The target is a DUF6314 domain-containing protein from Rhodobacterales.

Target sequence: MPELSDFAGEWALTREIRHADGSEARFEGAARFVPEGEGLLYLEEGALILPGGQRMRAERRYLWRTEGGRIAVFFEDGRPFHSFAPDAPEAAHWCDPDDYRVTYEFAHWPDWRAEWRVRGPRKDYVMISDYRPA

Starting minibinder sequence: MKITFEELMKMLEEKAEEVAKTDPERAEKIREARRELIEAQEGRKSGKPGGLIAAANEIVFDIAAKEVVPENMELAQNDDGSITVVEKQ

Predicted starting complex, target first:
């Protein structure tokens, strides 16, 4: 099972997003975890390929920290997002009216995966993020 | 060269008004996309995950890109969650 420090470094990141109506989007880019304060700053950057084929540049940042035996993830401004135990790596985040659920997969470390399921009045999609060491 | 989020919202509304004269269904799709982008921006401020790469918003980003974004430019979601239009690299 990975500890927080095992994430440090650079990762190739690909992402597939599938909506309930069959439309798809993809992301191609990189993620980095760099030391910051008591944990790691997560940065991802790349291109989102939209369902109609247009490309969009995208960046995202989170803070990852250890809290007890868990990994806690925060938005960059410090508000909590979700947390998980590496040996039971599932979490949920309620963001009214939307339900965000994530399952991480670490069995093939150093390759790892995050699968998000998002449901709401206007949202119904699965997003799979695949990470590989750069 | 950058088009701000506020400018993008104005461009979408103006496009919808123009299109409504001949294609009201397309105009409504543009207005719906505009509403969704505003909601995503407000959700970022209220602690929403801001679209885990805006996955909830790809369809509306596609509409916005096709309707109002010039060919030499592209949408960008910045590290602060804001949406802008920037020159292609």
């Amino acid at each position: 099972m990975p500890e927080l420090s095992d994430f440090a470094g650079e990762w190739a990141l690909t992402r597939e997003i599938r909506h309930a109506d069959g439309s798809e989007a993809r992301f191609e880019g990189a993620a980095r975890f760099v030391p910051e304060g008591e944990g790691l700053l997560y940065l991802e950057e790349g291109a989102l390929i939209l369902p109609g084929g247009q490309r969009m540049r995208a960046e995202r940042r989170y803070l990852w920290r250890t809290e007890g035996g868990r990994i806690a993830v925060f938005f960059e401004d410090g508000r909590p997002f979700h947390s998980f135990a590496p040996d039971a790596p599932e979490a949920a985040h309620w963001c009214d009216p939307d339900d965000y659920r994530v399952t991480y997969e670490f069995a093939h470390w150093p390759d790892w995966r995050a699968e998000w399921r998002v449901r709401g009045p206007r949202k119904d999609y699965v997003m799979i993020s695949d990470y590989r060491p750069a | 060269m950058k088009i701000t989020f506020e400018e993008l919202m104005k461009m979408l509304e103006e496009k919808a008004e123009e299109v409504a004269k001949t294609d009201p269904e397309r105009a409504e799709k543009i207005r719906e996309a505009r509403r969704e982008l505003i909601e995503a921006q407000e959700g970022r401020k209220s602690g929403k995950p801001g679209g885990l790469i805006a996955a909830a918003n790809e369809i509306v980003f596609d509409i916005a890109a096709k309707e109002v974004v010039p060919e030499n430019m592209e949408l960008a979601q910045n590290d602060d969650g804001s949406i802008t239009v920037v020159e292609k690299q």

Binding was never measured, and every structure and outcome described here comes from a structure prediction model.

With the starting design as the template, the first mutant carries Ala76Phe in binder strand 1, where alanine only grazes target Met56 and Arg57. The substitution is computed to be unfavorable. No reliable pose is obtained, so the contacts cannot explain the loss.

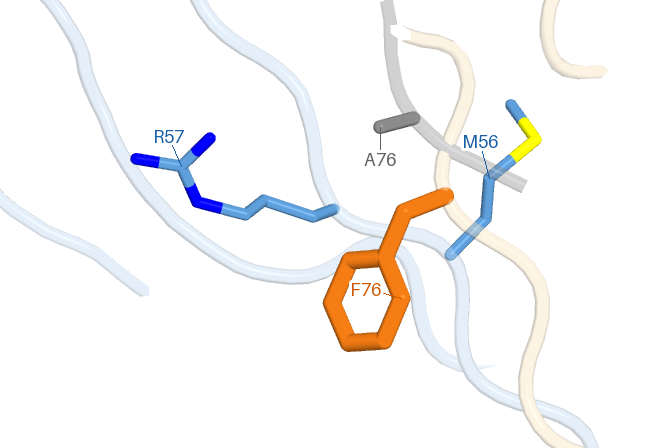
Ala76Phe, with the old side chain in gray, the new one in orange, and target Met56 and Arg57 in blue. In every panel, a dashed line is a polar contact in that particular model; the text goes by what most predictions agree on, which may be fewer bonds.

Lys66Phe replaces a lysine in binder helix 3 that makes marginal contact with target Gln54. By the model, this mutant is less likely to bind. Its placement is uncertain, but a ring at such a peripheral site may find little surface to cover.

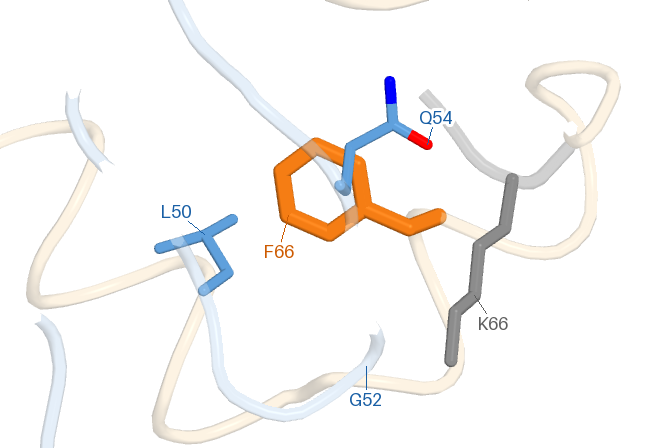
Lys66Phe beside target Leu50, Gly52 and Gln54.

Gly47Tyr alters a binder loop glycine that brushes target Phe75, Arg79, His93 and Cys95. The calculation disfavors it and yields no dependable complex. The loop may need the backbone freedom of glycine, or may lack room for a ring here.

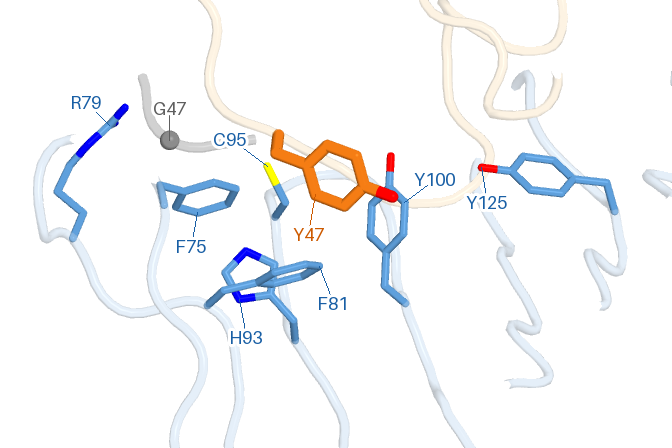
Gly47Tyr laid onto the template's pose, near target Phe75, Arg79, His93 and Cys95.

Ala56Leu enlarges a helix 3 residue that rests against target Lys123 and Tyr125. The result is a predicted loss. The model cannot place this mutant with confidence, possibly because only a small side chain lets the helix approach these two residues.

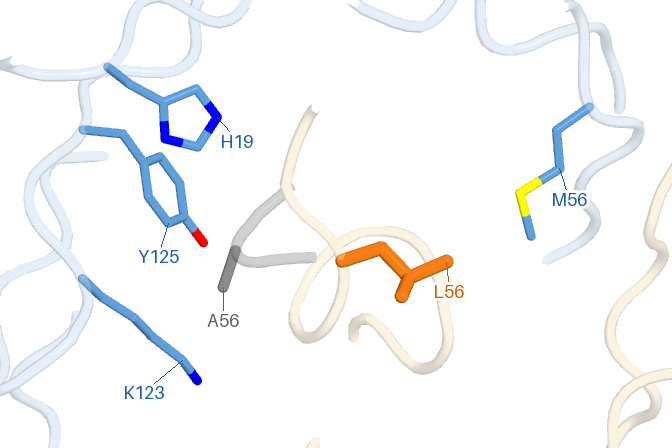
Ala56Leu overlaid on the template's pose, with target His19, Lys123 and Tyr125.

Leu52Val shortens a helix 3 side chain that contacts target Met127. This mutant is disfavored by the calculation and has no well-defined pose. Valine branches next to the backbone and tends to suit helices less well than leucine, which may matter more than the lost length.

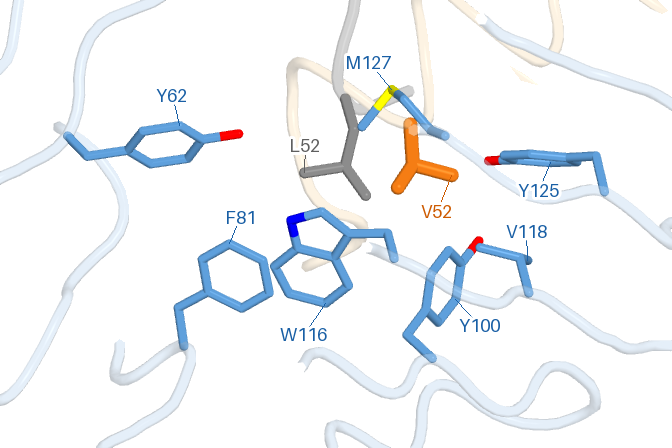
Leu52Val among target Tyr100, Trp116, Tyr125 and Met127.

Gln89Met changes the binder's C-terminal residue, which scarcely reaches target Arg57. The model rates the mutant less likely to bind and gives no trustworthy pose. So slight an original contact offers no clear explanation.

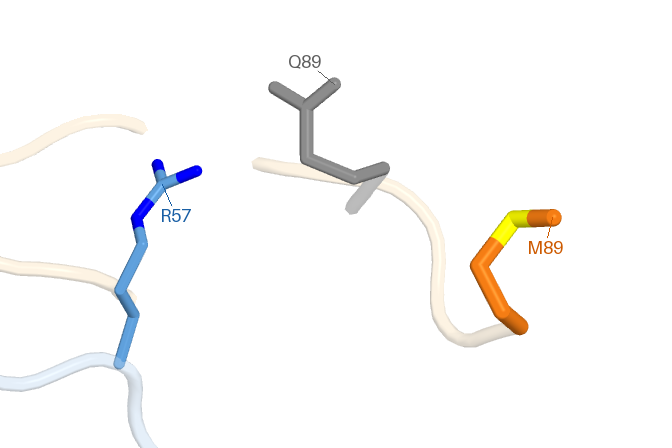
Gln89Met laid onto the template's pose, next to target Arg57.

Ala55Leu, Ala56Lys and Asp62Glu are combined in helix 3. Binder Ala55 lightly touches target Ile17, and binder Ala56 lies against target Lys123 and Tyr125. Binder Asp62 contacts target Leu50 and Pro51 and hydrogen bonds to the Gly52 backbone. The combination is computed to be unfavorable, without a reliable pose. Crowding at position 56 would agree with Ala56Leu, but the three effects cannot be separated.

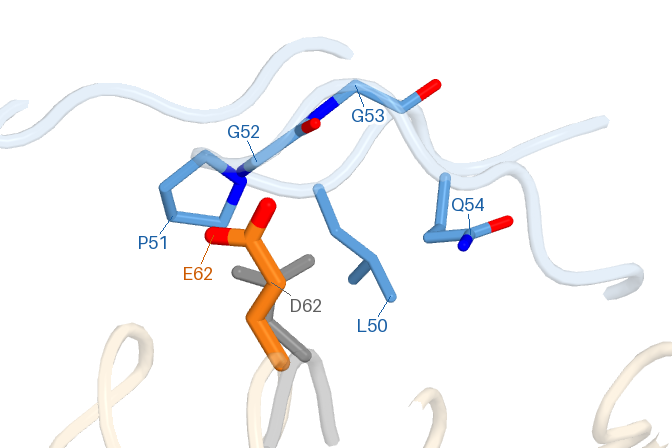
Asp62Glu overlaid on the template's pose, with target Leu50 through Gln54.

Ala55Ile alone replaces the alanine that grazes target Ile17. It brings a predicted loss, and the complex is poorly defined. A larger residue may not fit on this face of the helix, a reading also compatible with the mutant containing Ala55Leu.

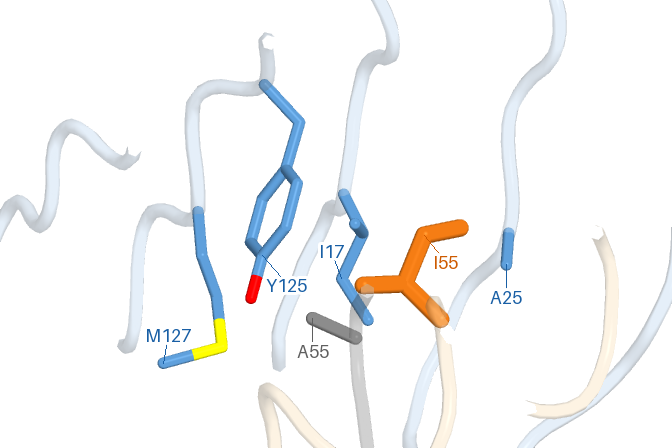
Ala55Ile with target Ile17, Ala25, Tyr125 and Met127.

Glu32Tyr affects a helix 2 glutamate that has no consistent contact with the target. The calculation disfavors the substitution, and the starting design remains the template. With no credible pose to inspect, the cause is unresolved.

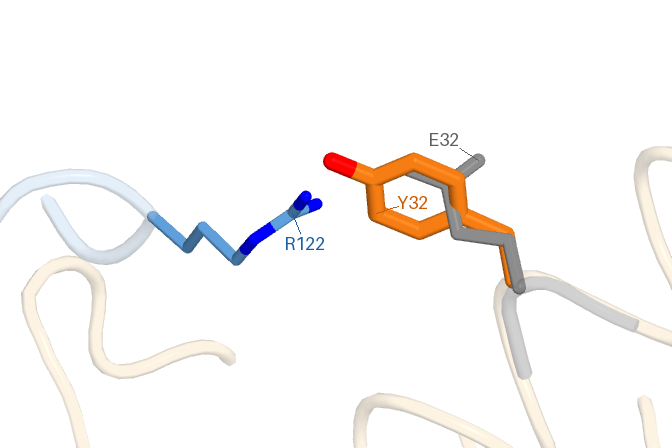
Glu32Tyr laid onto the template's pose, with target Arg122.

Glu58Ile replaces a helix 3 glutamate that hydrogen bonds to target His19 and lies against Ala25, Leu48, Leu50 and Pro51. By the model, this mutant is far more likely to bind, and it becomes the template. The isoleucine nestles among target His19, Ser23, Glu24, Ala25, Leu50 and Pro51, while binder Gln77 loses its hydrogen bond to target Arg60. Burying a carboxylate beside nonpolar groups is costly, so a hydrophobic side chain probably suits this patch well enough to outweigh the lost hydrogen bonds.

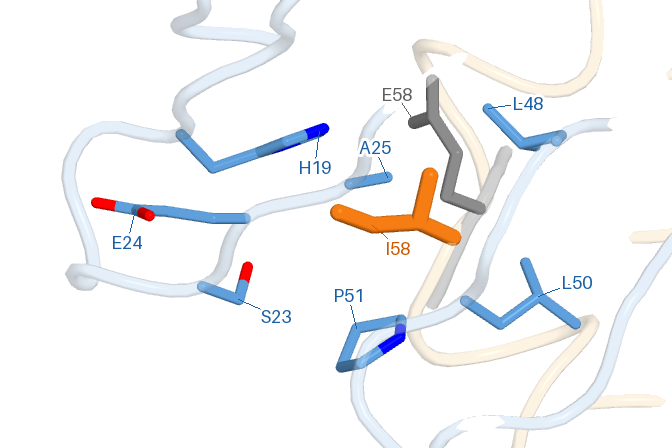
Glu58Ile with target His19, Ser23, Ala25, Leu50 and Pro51.

Gly51Tyr adds a ring at a binder loop position in faint contact with target Arg60 and Tyr62. The substitution is computed to be roughly neutral and is not kept. The tyrosine meets target Phe75, Phe81 and Cys95, and binder Gly47 gains a backbone hydrogen bond to target Arg79. The cost of accommodating the ring may cancel these additions.

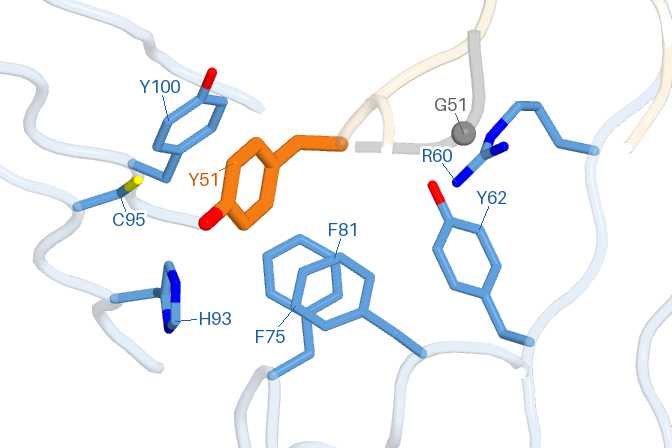
Gly51Tyr with the old binder laid onto the new pose, near target Phe75, Phe81 and Cys95.

Pro49Ile, Asp62Phe and Asp79Arg are made together. Binder Pro49 sits against target Phe75, Phe81 and Tyr100. Binder Asp62 touches target Leu50 and Pro51 and bonds to the Gly52 backbone, while binder Asp79 contacts target Glu59 and Arg61 near Glu76. The predicted loss is large, and the template stands. In the mutant, the isoleucine meets target Cys95 instead of the aromatic cluster, and the phenylalanine keeps only target Pro51. The arginine forms a salt bridge with target Glu76 but lies near the like charge of Arg61. Binder Ala55 also loses its contacts with target Ile17, His19 and Tyr125. Lost aromatic packing and hydrogen bonding are plausible causes, though no single substitution can be blamed.

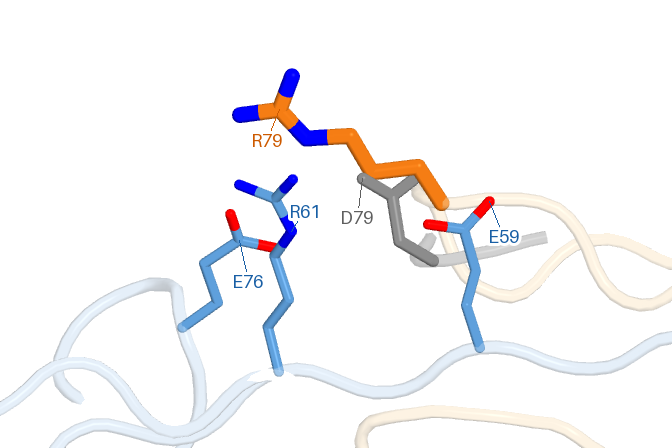
Asp79Arg with target Glu59, Arg61 and Glu76.

Lys48Glu reverses the charge of a loop residue that, in this template, only skims target Arg60 and Phe75. The calculation favors it, and it is carried forward. The glutamate forms a salt bridge with target Lys123, which apparently outweighs the like charge of nearby target Asp98.

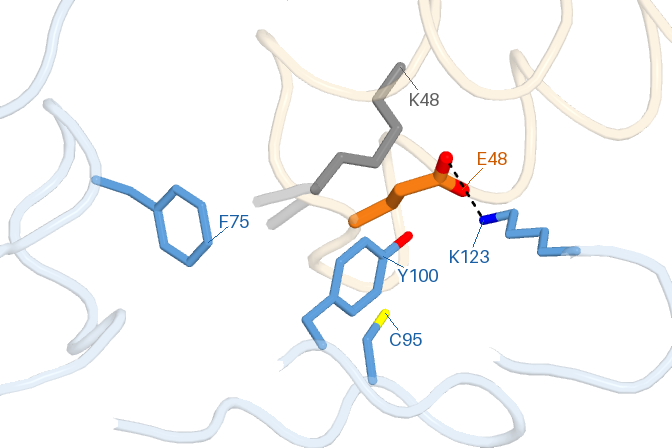
Lys48Glu with target Phe75, Cys95, Tyr100 and Lys123.

Gly50Pro changes a glycine of the same loop that has little contact beyond grazing target Arg60 and Tyr62. This gives a predicted gain and a new template. The proline leans on target Phe75, and binder Lys66 and Asp79 now reach target Gln54 and Arg60, respectively. Binder Gly47 loses a backbone hydrogen bond to target His93, and binder Leu52 parts from target Trp116. Proline probably helps by stiffening the loop while offering a nonpolar ring to an aromatic surface.

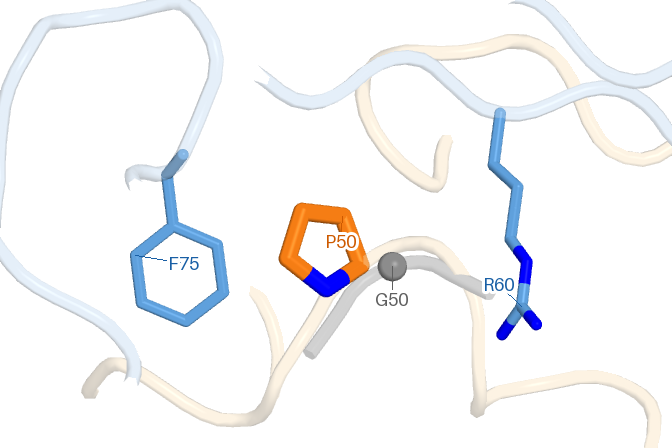
Gly50Pro with target Arg60 and Phe75.

Phe61Tyr adds a hydroxyl to a helix 3 ring that lies on target Leu50 and Met56. The substitution is computed to be unfavorable and is dropped. Tyrosine keeps both partners, although binder Asp79 loses contact with target Arg60. The polar hydroxyl may be poorly accommodated on this nonpolar patch.

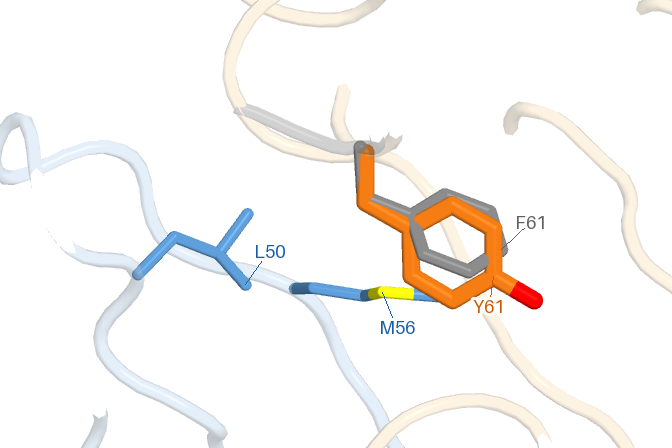
Phe61Tyr with target Leu50 and Met56.

Leu52Ser, Phe61Leu and Asp62Glu are combined in helix 3. Binder Leu52 touches target Tyr100 and Met127, and binder Phe61 covers target Leu50 and Met56. Binder Asp62 contacts target Leu50, Pro51, Gly52 and Gln54, bonding to the Gly52 backbone. The model finds this mutant more likely to bind, and all three substitutions enter the template. The serine retains target Tyr100, the leucine retains Leu50 and Met56, and the glutamate hydrogen bonds to the target backbone at both Gly52 and Gln54. Binder Ser46 and Gly47 gain hydrogen bonds to target Arg79 and His93, and binder Pro50 reaches target Tyr62, while binder Pro49, Ala55 and Ala56 each give up some packing. The longer reach of glutamate or a resettled loop could underlie the gain, but no substitution is isolated, and Asp62Glu also appears in an earlier, disfavored combination.

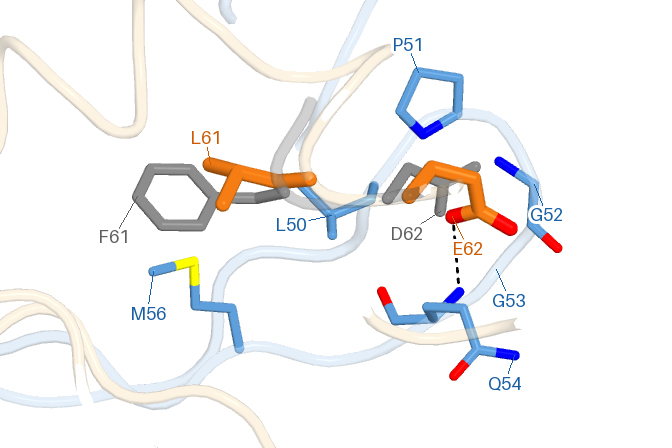
Asp62Glu and Phe61Leu with target Leu50, Gly52, Gln54 and Met56.

Glu39Asp shortens a helix 2 side chain that forms a salt bridge with target Arg122. Predicted binding is essentially unchanged, and the template keeps glutamate. The aspartate hardly reaches the arginine, suggesting that this ion pair contributes little.

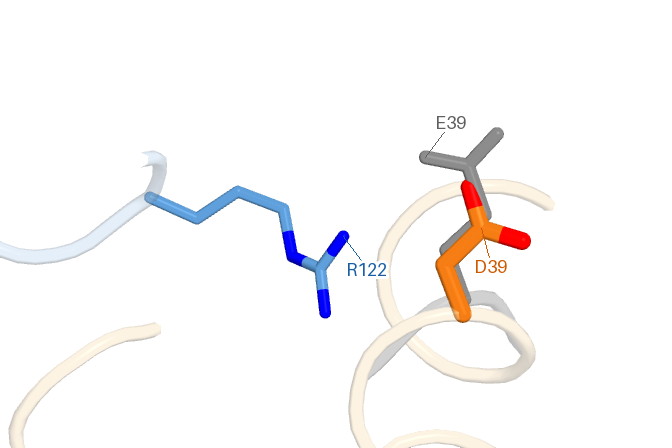
Glu39Asp with target Arg122.

Ile59Ala, Leu61Val and Ala65Leu alter helix 3 residues that contact, in turn, target Ser23, the Leu50 and Met56 pair, and Gln54. The calculation strongly disfavors this mutant, and it is not kept. The alanine has no steady partner, whereas the valine and leucine keep those of their predecessors. Binder Ser46 loses its hydrogen bond to target Arg79, and binder Pro50 and Ala54 separate from target Phe75 and Met56, respectively. Binder Arg44 also approaches the like charge of target Arg60. Despite some new packing elsewhere, these scattered changes suggest a poorer seating of helix and loop that cannot be assigned to one substitution.

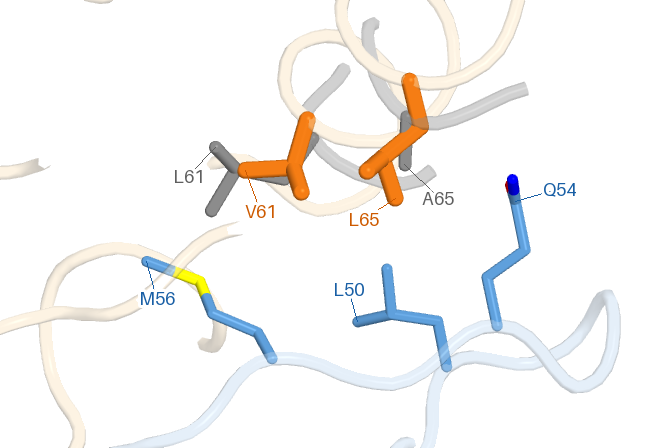
Leu61Val and Ala65Leu with target Leu50, Gln54 and Met56.

The best design of the series carries Lys48Glu, Gly50Pro, Leu52Ser, Glu58Ile, Phe61Leu and Asp62Glu. By the model, it is far more likely to bind than the starting design, and its interface is predicted with confidence.

Final sequence: MKITFEELMKMLEEKAEEVAKTDPERAEKIREARRELIEAQEGRKSGEPPGSIAAANIIVLEIAAKEVVPENMELAQNDDGSITVVEKQ

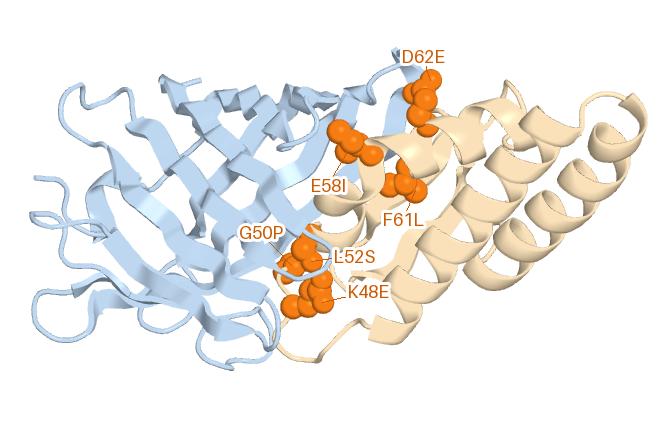
The final complex, with the target in pale blue, the binder in pale orange, and side chains that differ from the start as orange spheres.

Against this target, the predictions favor a binder that engages through a helix, a loop and a strand. On helix 3, the clearest preference is for hydrophobic isoleucine over glutamate at position 58, facing target His19, Ala25, Leu50 and Pro51. Binder position 61 suits a nonpolar residue, phenylalanine or leucine, on target Leu50 and Met56, and position 62 suits a carboxylate that can bond to the target backbone around Gly52. Binder Ser52, Leu61 and Glu62 are supported only as a set. In the loop, the model favors glycine at 47, an acid at 48 paired with target Lys123, and prolines at 49 and 50 against the target's aromatic cluster, although position 49 is varied only in combination. Binder Leu75 and Gln77, which are not varied, pair through their backbones with target Arg57 and Glu59.

The predictions argue against enlarging binder Ala55 or Ala56, against valine at 52 or tyrosine at 61, and against aromatic rings at the marginal positions 32, 47, 66 and 76. Extra contacts alone do not ensure a predicted gain, as Gly51Tyr shows. The favored side chains are those that match the local polarity and appear to fit the available space.